# Substitutions in a minibinder designed against holo-[acyl-carrier-protein] synthase

The target, holo-[acyl-carrier-protein] synthase from Slackia equolifaciens: MPSPLSQGASMIVGIGTDLFRYSRLAPESLEPNDPFFRRAFTSAEQLQASERSTRFEYLAARFSAKEAIYKAISICGEEFHPGDIEIIDDEDGQPHARLSGKTKRRFERFIASSYSIHISLSHEDDHVLAFALVHTQEGA

The starting design, a 71-residue minibinder: HETAREFLELIDEAKFRDAVRKLAESSGMDLEELIELFEAAVEHMLGDGDVRRARVEDGKVKVFKAKRRRR

Predicted complex (target, then binder):
């Protein structure tokens, strides 16, 4: 018998974790003109990254968060498209995730209800840990 | 495998708990149930490993076994 993982009407859709060592990402792949950078990060993410003093670490953390989120939603069978998973800091500096494109369309068809994505990042000198949680909203 | 072992060597129980606590607070979900769920996810990342939790003892990370996962 499955045990409830929420205190309300919400149900967990999936979770994901990712460990990302900074040395695994070639710095040149994050240069503004690199095809990987332009494909993996949205214009909004690219803009926020340009405003950071630690641009490389900022982008690496967002990529790790995208990996964690992808794992959390992978039950819909969609391939990993990092450009479809946008991570933007809100006015309080908290990261907020939003799906777009083919990833959004396939996931929302699968889940057929309102949902929330939560991420948590833990930073260290040479790596980042990302944790993602996706759950349905009450009344879904 | 090497990424999974690195995770074990790098994860601090306090940092792990704090990261999951933030998710519990934002989602309104029960902390201990989320910890159990994320512990299972970490165990899966370790593959055939049976690490249920790691903690620091005498300045070193110690691993506690659970049971072998099938593959």
């Amino acid at each position: 018998m499955p045990s409830p993982l929420s205190q309300g009407a919400s149900m967990i859709v999936g979770i994901g974790t990712d460990l990302f060592r900074y040395s695994r990402l070639a710095p040149e792949s994050l240069e503004p003109n690199d095809p990987f950078f332009r494909r993996a990060f949205t214009s909004a993410e690219q803009l926020q990254a340009s405003e950071r003093s630690t641009r490389f670490e900022y982008l690496a953390a967002r990529f790790s968060a995208k990996e964690a989120i992808y794992k959390a939603i992978s039950i819909c069978g969609e391939e990993f498209h990092p450009g479809d998973i946008e991570i933007i800091d809100d006015e309080d500096g908290q990261p907020h995730a939003r799906l777009s494109g083919k990833t959004k369309r396939r996931f929302e068809r699968f889940i057929a209800s309102s949902y929330s994505i939560h991420i948590s990042l833990s930073h260290e000198d040479d790596h980042v840990l990302a944790f993602a949680l996706v759950h349905t909203q009450e009344g879904a | 495998h090497e990424t999974a072992r690195e995770f074990l060597e790098l994860i601090d129980e306090a940092k792990f708990r704090d990261a999951v606590r933030k998710l519990a607070e934002s989602s309104g979900m029960d902390l201990e149930e989320l910890i159990e769920l994320f512990e299972a996810a970490v165990e899966h990342m370790l593959g055939d490993g049976d690490v249920r939790r790691a903690r620091v003892e005498d300045g070193k990370v110690k691993v506690f076994k659970a049971k072998r996962r099938r593959r």

The site lay mostly on the target's β-strands. Ile15, Leu19, Leu129, Phe131 and Leu133, with the loop residue Ile12, formed a hydrophobic face, accompanied by the polar Thr17, Arg21, His118, Ser120, Glu124, His127 and His135. The starting binder laid three helices across it.

Every structure and outcome here reflects how a predictive model saw the interface, and none was measured at the bench. Each mutant was built on the running best and compared with it.

## p.Lys15Ile, p.Ala19Leu and p.Gly47Glu

Computed binding went up, and this mutant became the running best. In the binder's second helix, Ala19 had touched the target's Phe131 and made a backbone hydrogen bond to Ser120. Leucine kept both and also packed against the target's Ser120, Leu121, Ser122 and Leu129, plausibly filling space that a methyl group had left empty. The binder's Ile15 still lay against the target's Glu124, though without the lysine's salt bridge, and Glu47 made no lasting contact. As the pose shifted, the binder's Val20 reached the target's Phe131 and its Lys22 reached Ser120.

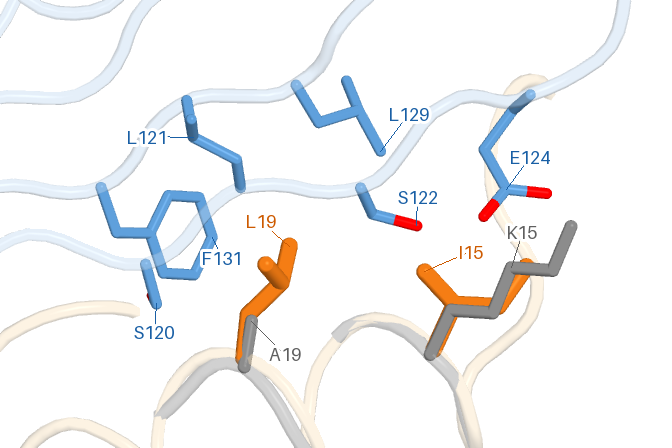
Binder p.Ala19Leu and p.Lys15Ile near target Ser120, Glu124, Leu129 and Phe131, with old side chains gray, new ones orange and target residues blue. These views use one predicted model apiece and draw its polar contacts as dashes; the text counts only contacts that most of the models share.

## p.Phe7Leu, p.Ile11Arg, p.Leu34Pro and p.Ala41Val

This mutant was a far poorer predicted binder and was dropped. It had no reliable pose, so only the old contacts could be read. All four positions had met hydrophobic target residues: Phe7 on Leu19 and Leu129, Ile11 on Leu129, Leu34 on Leu133, and Ala41 on Ile15. A proline within the third helix and a charge beside a leucine were both reasonable suspects, but neither was tested alone.

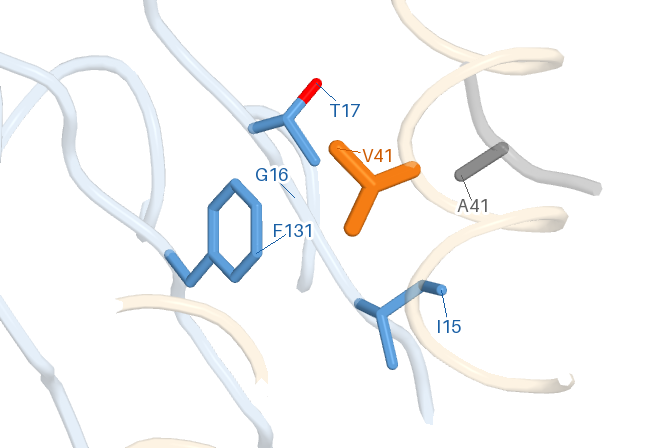
Binder p.Ala41Val, overlaid on the earlier pose, near target Ile15, Gly16, Thr17 and Phe131.

## p.Lys22Phe, p.Ser26Leu, p.Asp50Tyr and p.Ala54Gly

Computed binding stayed about level, so the running best stood. In the second helix, Phe22 rested on the target's Ser120 as the lysine had, while Leu26 stayed against the target's His118 but lacked the serine's hydrogen bond. Positions 50 and 54 had no persistent contact. In a shifted pose, the binder's third helix gained contacts with the target's Thr17, Asp18 and Ala132, and its Ser27 left His118. Gains and losses may have cancelled.

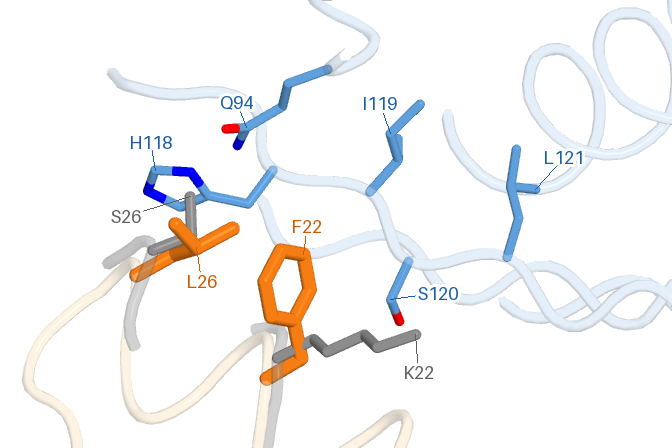
Binder p.Lys22Phe and p.Ser26Leu near target His118, Ile119 and Ser120.

## p.Phe7Trp, p.Leu10Val, p.Val51Asp and p.Phe64Tyr

These substitutions were predicted to boost binding, and all were carried forward. In the first helix, Phe7 had covered the target's Leu19 and Leu129; the broader indole of Trp7 extended to Thr17, Asp18 and Phe131 as well. Position 10, by then touching only the target's Leu19, added Glu124, His127 and Leu129 as a valine. The pose moved, and the shorter side chain perhaps let the helix settle closer. Asp51 and Tyr64 held no target contact, which pointed to the first-helix pair without separating their contributions.

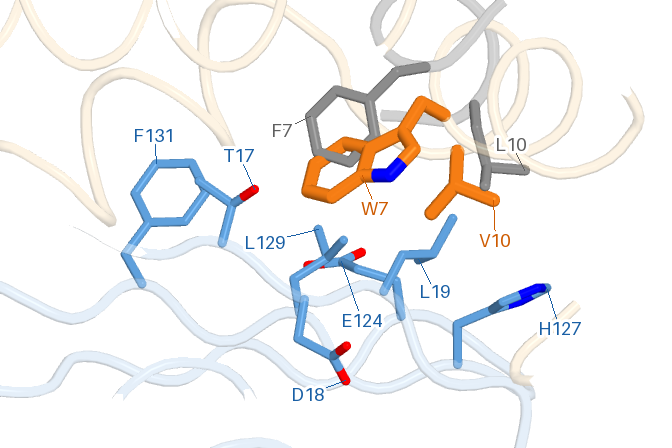
Binder p.Phe7Trp and p.Leu10Val near target Thr17, Leu19, His127, Leu129 and Phe131.

## p.Phe16Met, p.Leu23Phe, p.Leu37Ile and p.Ala66His

Computed binding fell sharply, with no dependable pose, and the mutant was set aside. The binder's Leu23 had sat in the second helix among the target's His118, Ile119, Ser120, Phe131 and Leu133, where a rigid ring may have fitted badly. However, Phe16 had also packed on the target's Phe131, and Leu37 on Ile12 and Ile15, so the cause remained open. Ala66 had been outside the interface.

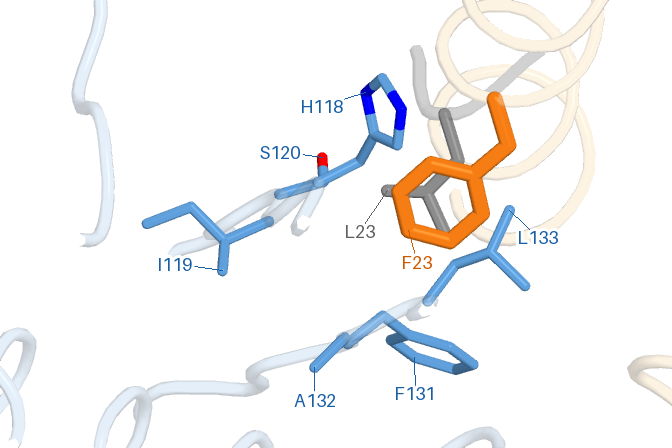
Binder p.Leu23Phe near target His118, Ser120, Phe131 and Leu133.

## p.Leu23Arg, p.Arg55Val, p.Val56Phe and p.Arg71Gln

The combination was computed to be strongly unfavorable and was not kept. No trustworthy pose emerged. Of these binder residues, only Leu23 had been in steady contact, and an arginine there would have pushed a charge toward the target's Phe131 and Leu133. That was the likeliest explanation, although the substitutions at 55 and 56 could have disturbed the binder's own strand.

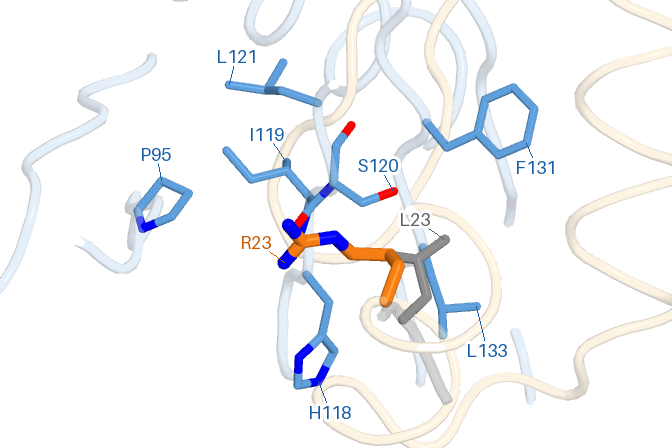
Binder p.Leu23Arg, overlaid on the earlier pose, near target His118, Phe131 and Leu133.

## p.Lys22Trp, p.Leu23Asn, p.Met29Glu and p.Arg71Tyr

Predicted binding was greatly diminished, and the running best remained. The model could not place this mutant with confidence. Asn23 put an amide where leucine had packed, and Glu29 put a carboxylate where the loop methionine had met the target's Ile12, Leu133 and His135. Either would probably be costly to bury. Trp22 added bulk where lysine had touched the target's Ser120, while Arg71 had made no steady contact.

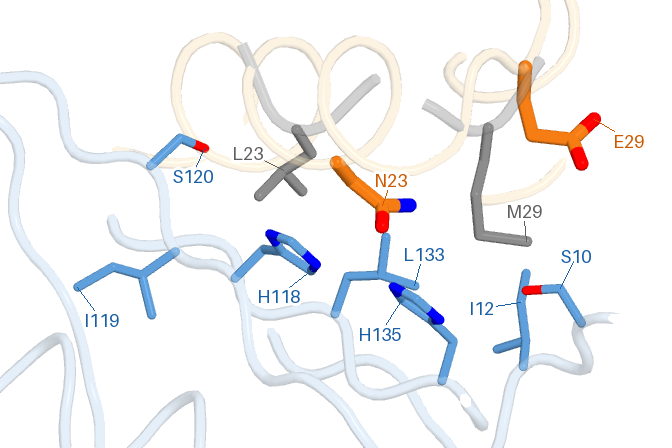
Binder p.Leu23Asn and p.Met29Glu, overlaid on the earlier pose, near target Ile12, His118, Leu133 and His135.

## p.Met45Ser, p.Gly59Ser, p.Arg70Gly and p.Arg71Thr

There was little change in computed binding, and none of these was retained. The original residues had all lacked stable target contacts, and among the replacements only Ser45 grazed the target, at Thr17. The pose shifted nonetheless: the binder's Val42 gained the target's Phe131, its Leu37 lost Ile12 and Ile15, and its Arg55 approached the like-charged Lys71 of the target.

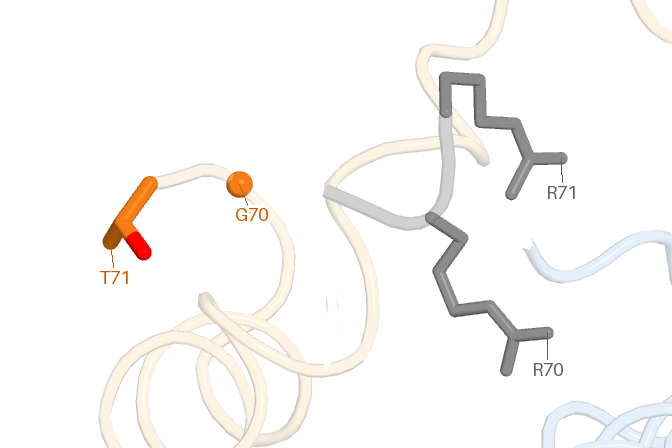
Binder p.Arg70Gly and p.Arg71Thr, with the old binder overlaid on the new pose and no target residue near enough to draw.

## p.Ile11Leu, p.Met29Leu, p.Val42Ile and p.Ala66Val

This mutant was a better predicted binder and took over as the running best. In the third helix, Val42 had only brushed the target's Thr17, whereas the longer Ile42 packed against it. Leu29 preserved the methionine's contacts with the target's Ile12, Leu133 and His135, using a less flexible side chain. Leu11 loosened its hold on the target's Leu129, and Val66 made no contact of note. The pose also shifted, so the improvement could not be pinned on one residue.

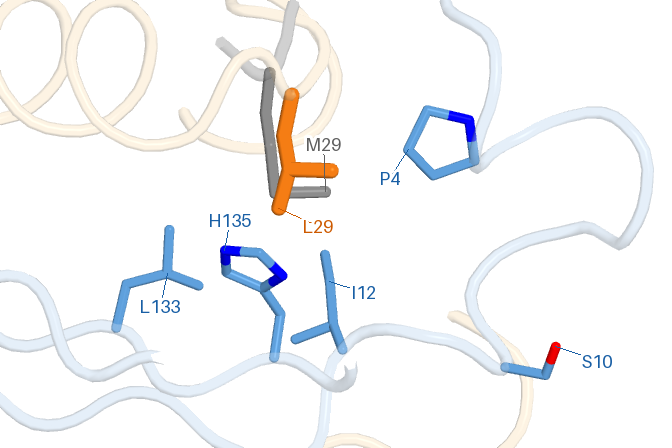
Binder p.Met29Leu near target Ile12, Leu133 and His135.

## p.Phe38Leu, p.Ala41Met, p.Gly59Ser and p.Arg71Gly

Computed binding went down, so these were discarded. In the third helix, Leu38 kept the target's Ile15 and Phe131 but lost the phenylalanine's contact with Thr17. Met41 spread over the target's Ile15, Gly16 and Thr17, where alanine had only skimmed Ile15, yet the pose moved and the binder's Ile42 came off Thr17. The methionine may have displaced useful packing. Gly71 also removed a salt bridge that Arg71 had by now formed with the target's Glu67. Ser59 stayed clear of the interface.

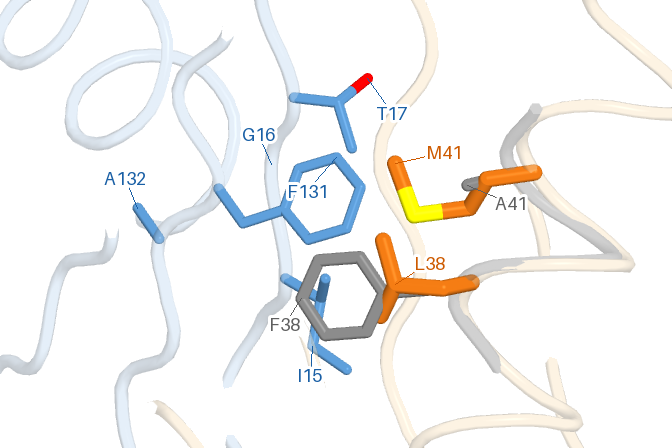
Binder p.Phe38Leu and p.Ala41Met near target Ile15, Gly16, Thr17 and Phe131.

## p.Phe16Tyr, p.Leu29Glu, p.Phe38Leu and p.Arg71Asn

These were predicted to diminish binding severely and went no further. With no credible pose, the explanation was necessarily indirect. Glu29 again set a charge beside the target's Ile12 and Leu133, and Tyr16 added a hydroxyl to a ring that had packed on Phe131. The binder also gave up its aromatic Phe38 and the arginine that had paired with the target's Glu67.

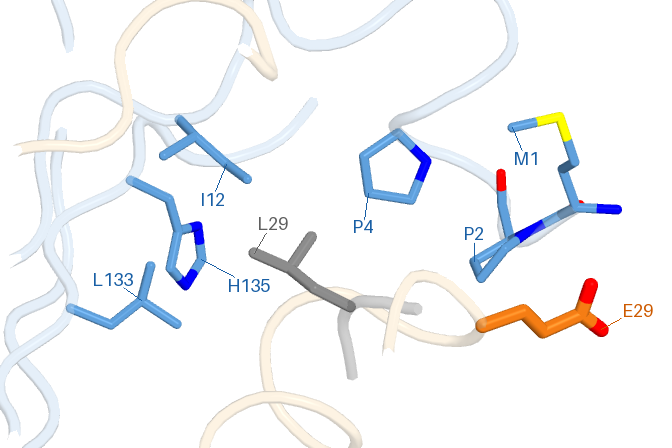
Binder p.Leu29Glu, overlaid on the earlier pose, near target Ile12, Leu133 and His135.

## p.Glu6Gln, p.Leu19Ile, p.Asp30Lys and p.Asp58Tyr

The set was computed to be unfavorable, leaving the running best in place. In the first helix, neutral Gln6 lost the salt bridge to the target's Arg21 and merely grazed its Leu19. The binder's Ile19 kept the backbone hydrogen bond and most of the leucine's packing but missed the target's Ser122, suggesting that branch position mattered. The pose shifted, and the binder's Lys22 left the target's Ser120. A new contact between Tyr58 and the target's Met11 evidently did not compensate, and Lys30 made none.

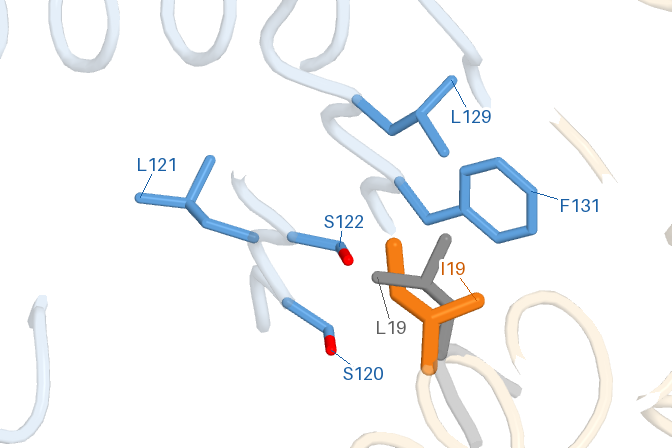
Binder p.Leu19Ile near target Ser120, Ser122, Leu129 and Phe131.

## p.Leu19Arg, p.Leu29Ile, p.Leu37Met and p.Val56Ala

The result was a poorer predicted binder, which was not adopted. The binder's Arg19 kept the hydrogen bond to the target's Ser120 and added one to the backbone of Leu121, but stopped packing on those residues and Leu129. The binder's Trp7 and Val20 also lost the target's Phe131, and Lys22 lost Ser120, while Glu33 gained Ile12. A hydrogen bond seemed a poor trade for that much packing. Ile29 and Met37 retained their predecessors' partners, and Ala56 remained marginal.

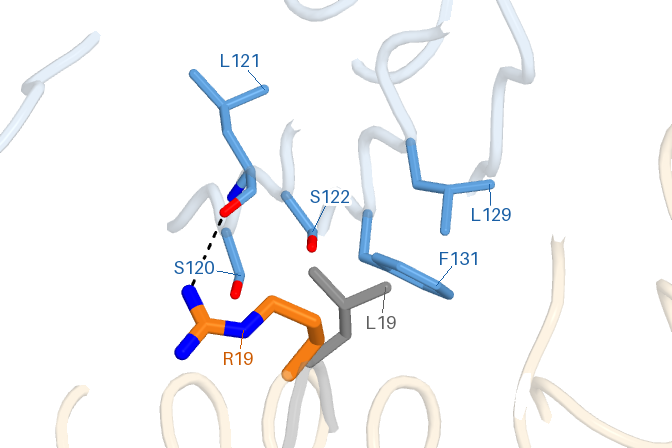
Binder p.Leu19Arg near target Ser120, Leu121, Leu129 and Phe131.

## p.Ser27Asp, p.Glu33Leu and p.Ala54Leu

Computed binding dropped steeply, and the mutant was rejected. The contacts did not explain this. At the end of the second helix, where Ser27 had rested on the target's His118, Asp27 hydrogen-bonded to His118 and His135. Leu33 and Leu54, replacing residues that had scarcely met the target, packed on its Ile12 and Ile15, respectively. The pose shifted, and desolvating the aspartate may have been costly, but that was conjecture.

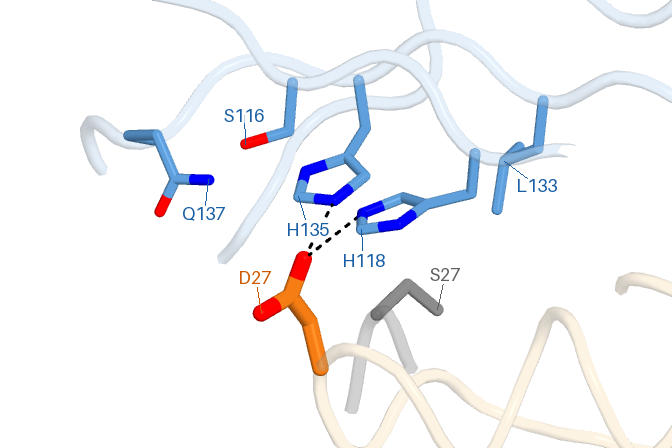
Binder p.Ser27Asp near target His118, Leu133 and His135.

## p.Trp7Phe, p.Gly28Ser, p.Asp30Thr and p.Arg70Pro

This mutant was computed to be highly unfavorable and was not taken up. It yielded no convincing pose. Only Trp7 had been a steady contact, spanning the target's Thr17, Asp18, Leu19, Leu129 and Phe131. Yet earlier designs had docked with phenylalanine there, so the smaller ring might have mattered only alongside later substitutions such as Val10. Alternatively, replacing Gly28 and Asp30 could have upset the loop that carried the binder's Leu29.

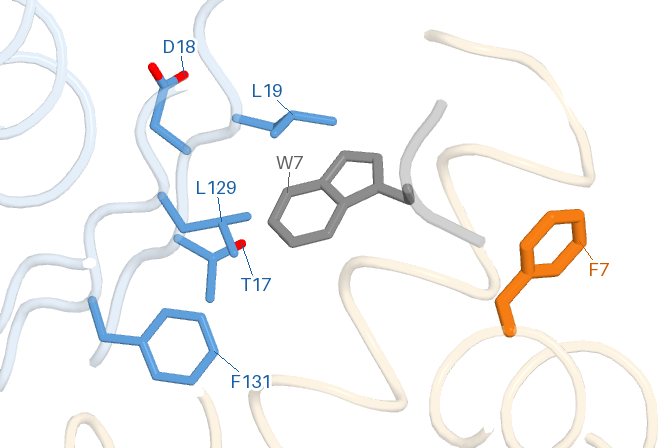
Binder p.Trp7Phe, overlaid on the earlier pose, near target Thr17, Leu19, Leu129 and Phe131.

## p.Leu37Met, p.Ala41Ser, p.Arg52Ala and p.Val56Ile

Predicted binding was essentially unchanged, and the running best was retained. In the third helix, Met37 covered the target's Ile12 and Ile15 as leucine had. Ser41 and Ile56 remained glancing contacts, and Ala52 gave up a slight touch on the target's Lys71. The binder's Ile42 left the target's Thr17 and its Arg55 left Ile75 at no evident net cost, suggesting that these contacts were secondary.

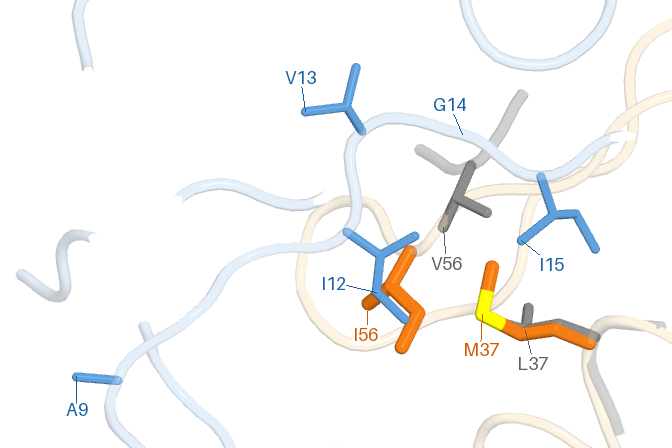
Binder p.Leu37Met and p.Val56Ile near target Ala9, Ile12 and Ile15.

## The final design

The overall best was the mutant that introduced p.Ile11Leu, p.Met29Leu, p.Val42Ile and p.Ala66Val. It also carried p.Lys15Ile, p.Ala19Leu, p.Gly47Glu, p.Phe7Trp, p.Leu10Val, p.Val51Asp and p.Phe64Tyr. It was a far better predicted binder than the start, with a confidently modelled interface.

Its sequence: HETAREWLEVLDEAIFRDLVRKLAESSGLDLEELIELFEAAIEHMLEDGDDRRARVEDGKVKVYKVKRRRR

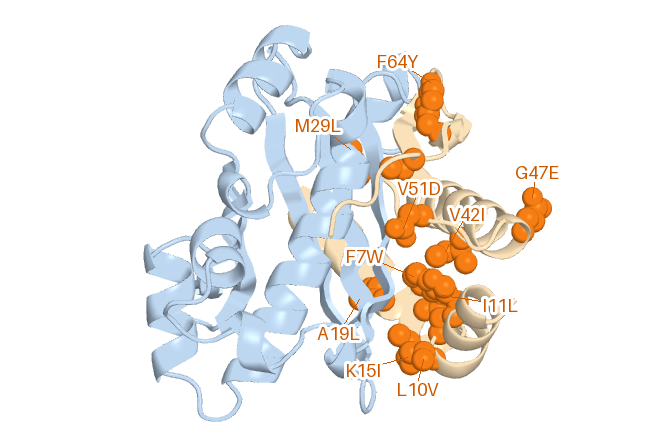
The whole final complex, with the target pale blue, the binder pale orange and side chains differing from the start as orange spheres.

## What the target wanted from a binder

The predictions favored close hydrophobic packing across the target's strands, centered on Phe131, which was met by the binder's Trp7, Phe16, Leu19, Val20, Leu23 and Phe38. They preferred a broad aromatic at binder position 7 with a compact valine at 10, leucines at 19 and 23, and phenylalanines at 16 and 38. Toward the target's Ile12, Ile15 and Leu133, they favored nonpolar residues at binder positions 29, 34 and 37, with methionine tolerated at 37. At the rim, the best design paired its Glu6, Ser26 and Arg71 with the target's Arg21, His118 and Glu67, respectively, although mutants lacking either of the last two pairings sometimes held level.

Because substitutions came in groups, these preferences were inferences. On that footing, the predictions argued against charge at binder positions 19, 23, 27 and 29, against an amide or aromatic ring at 23, and against proline within the third helix. Extra hydrogen bonds or contacts alone did not reliably raise computed binding; the favored designs extended their packing while keeping the hydrophobic center intact.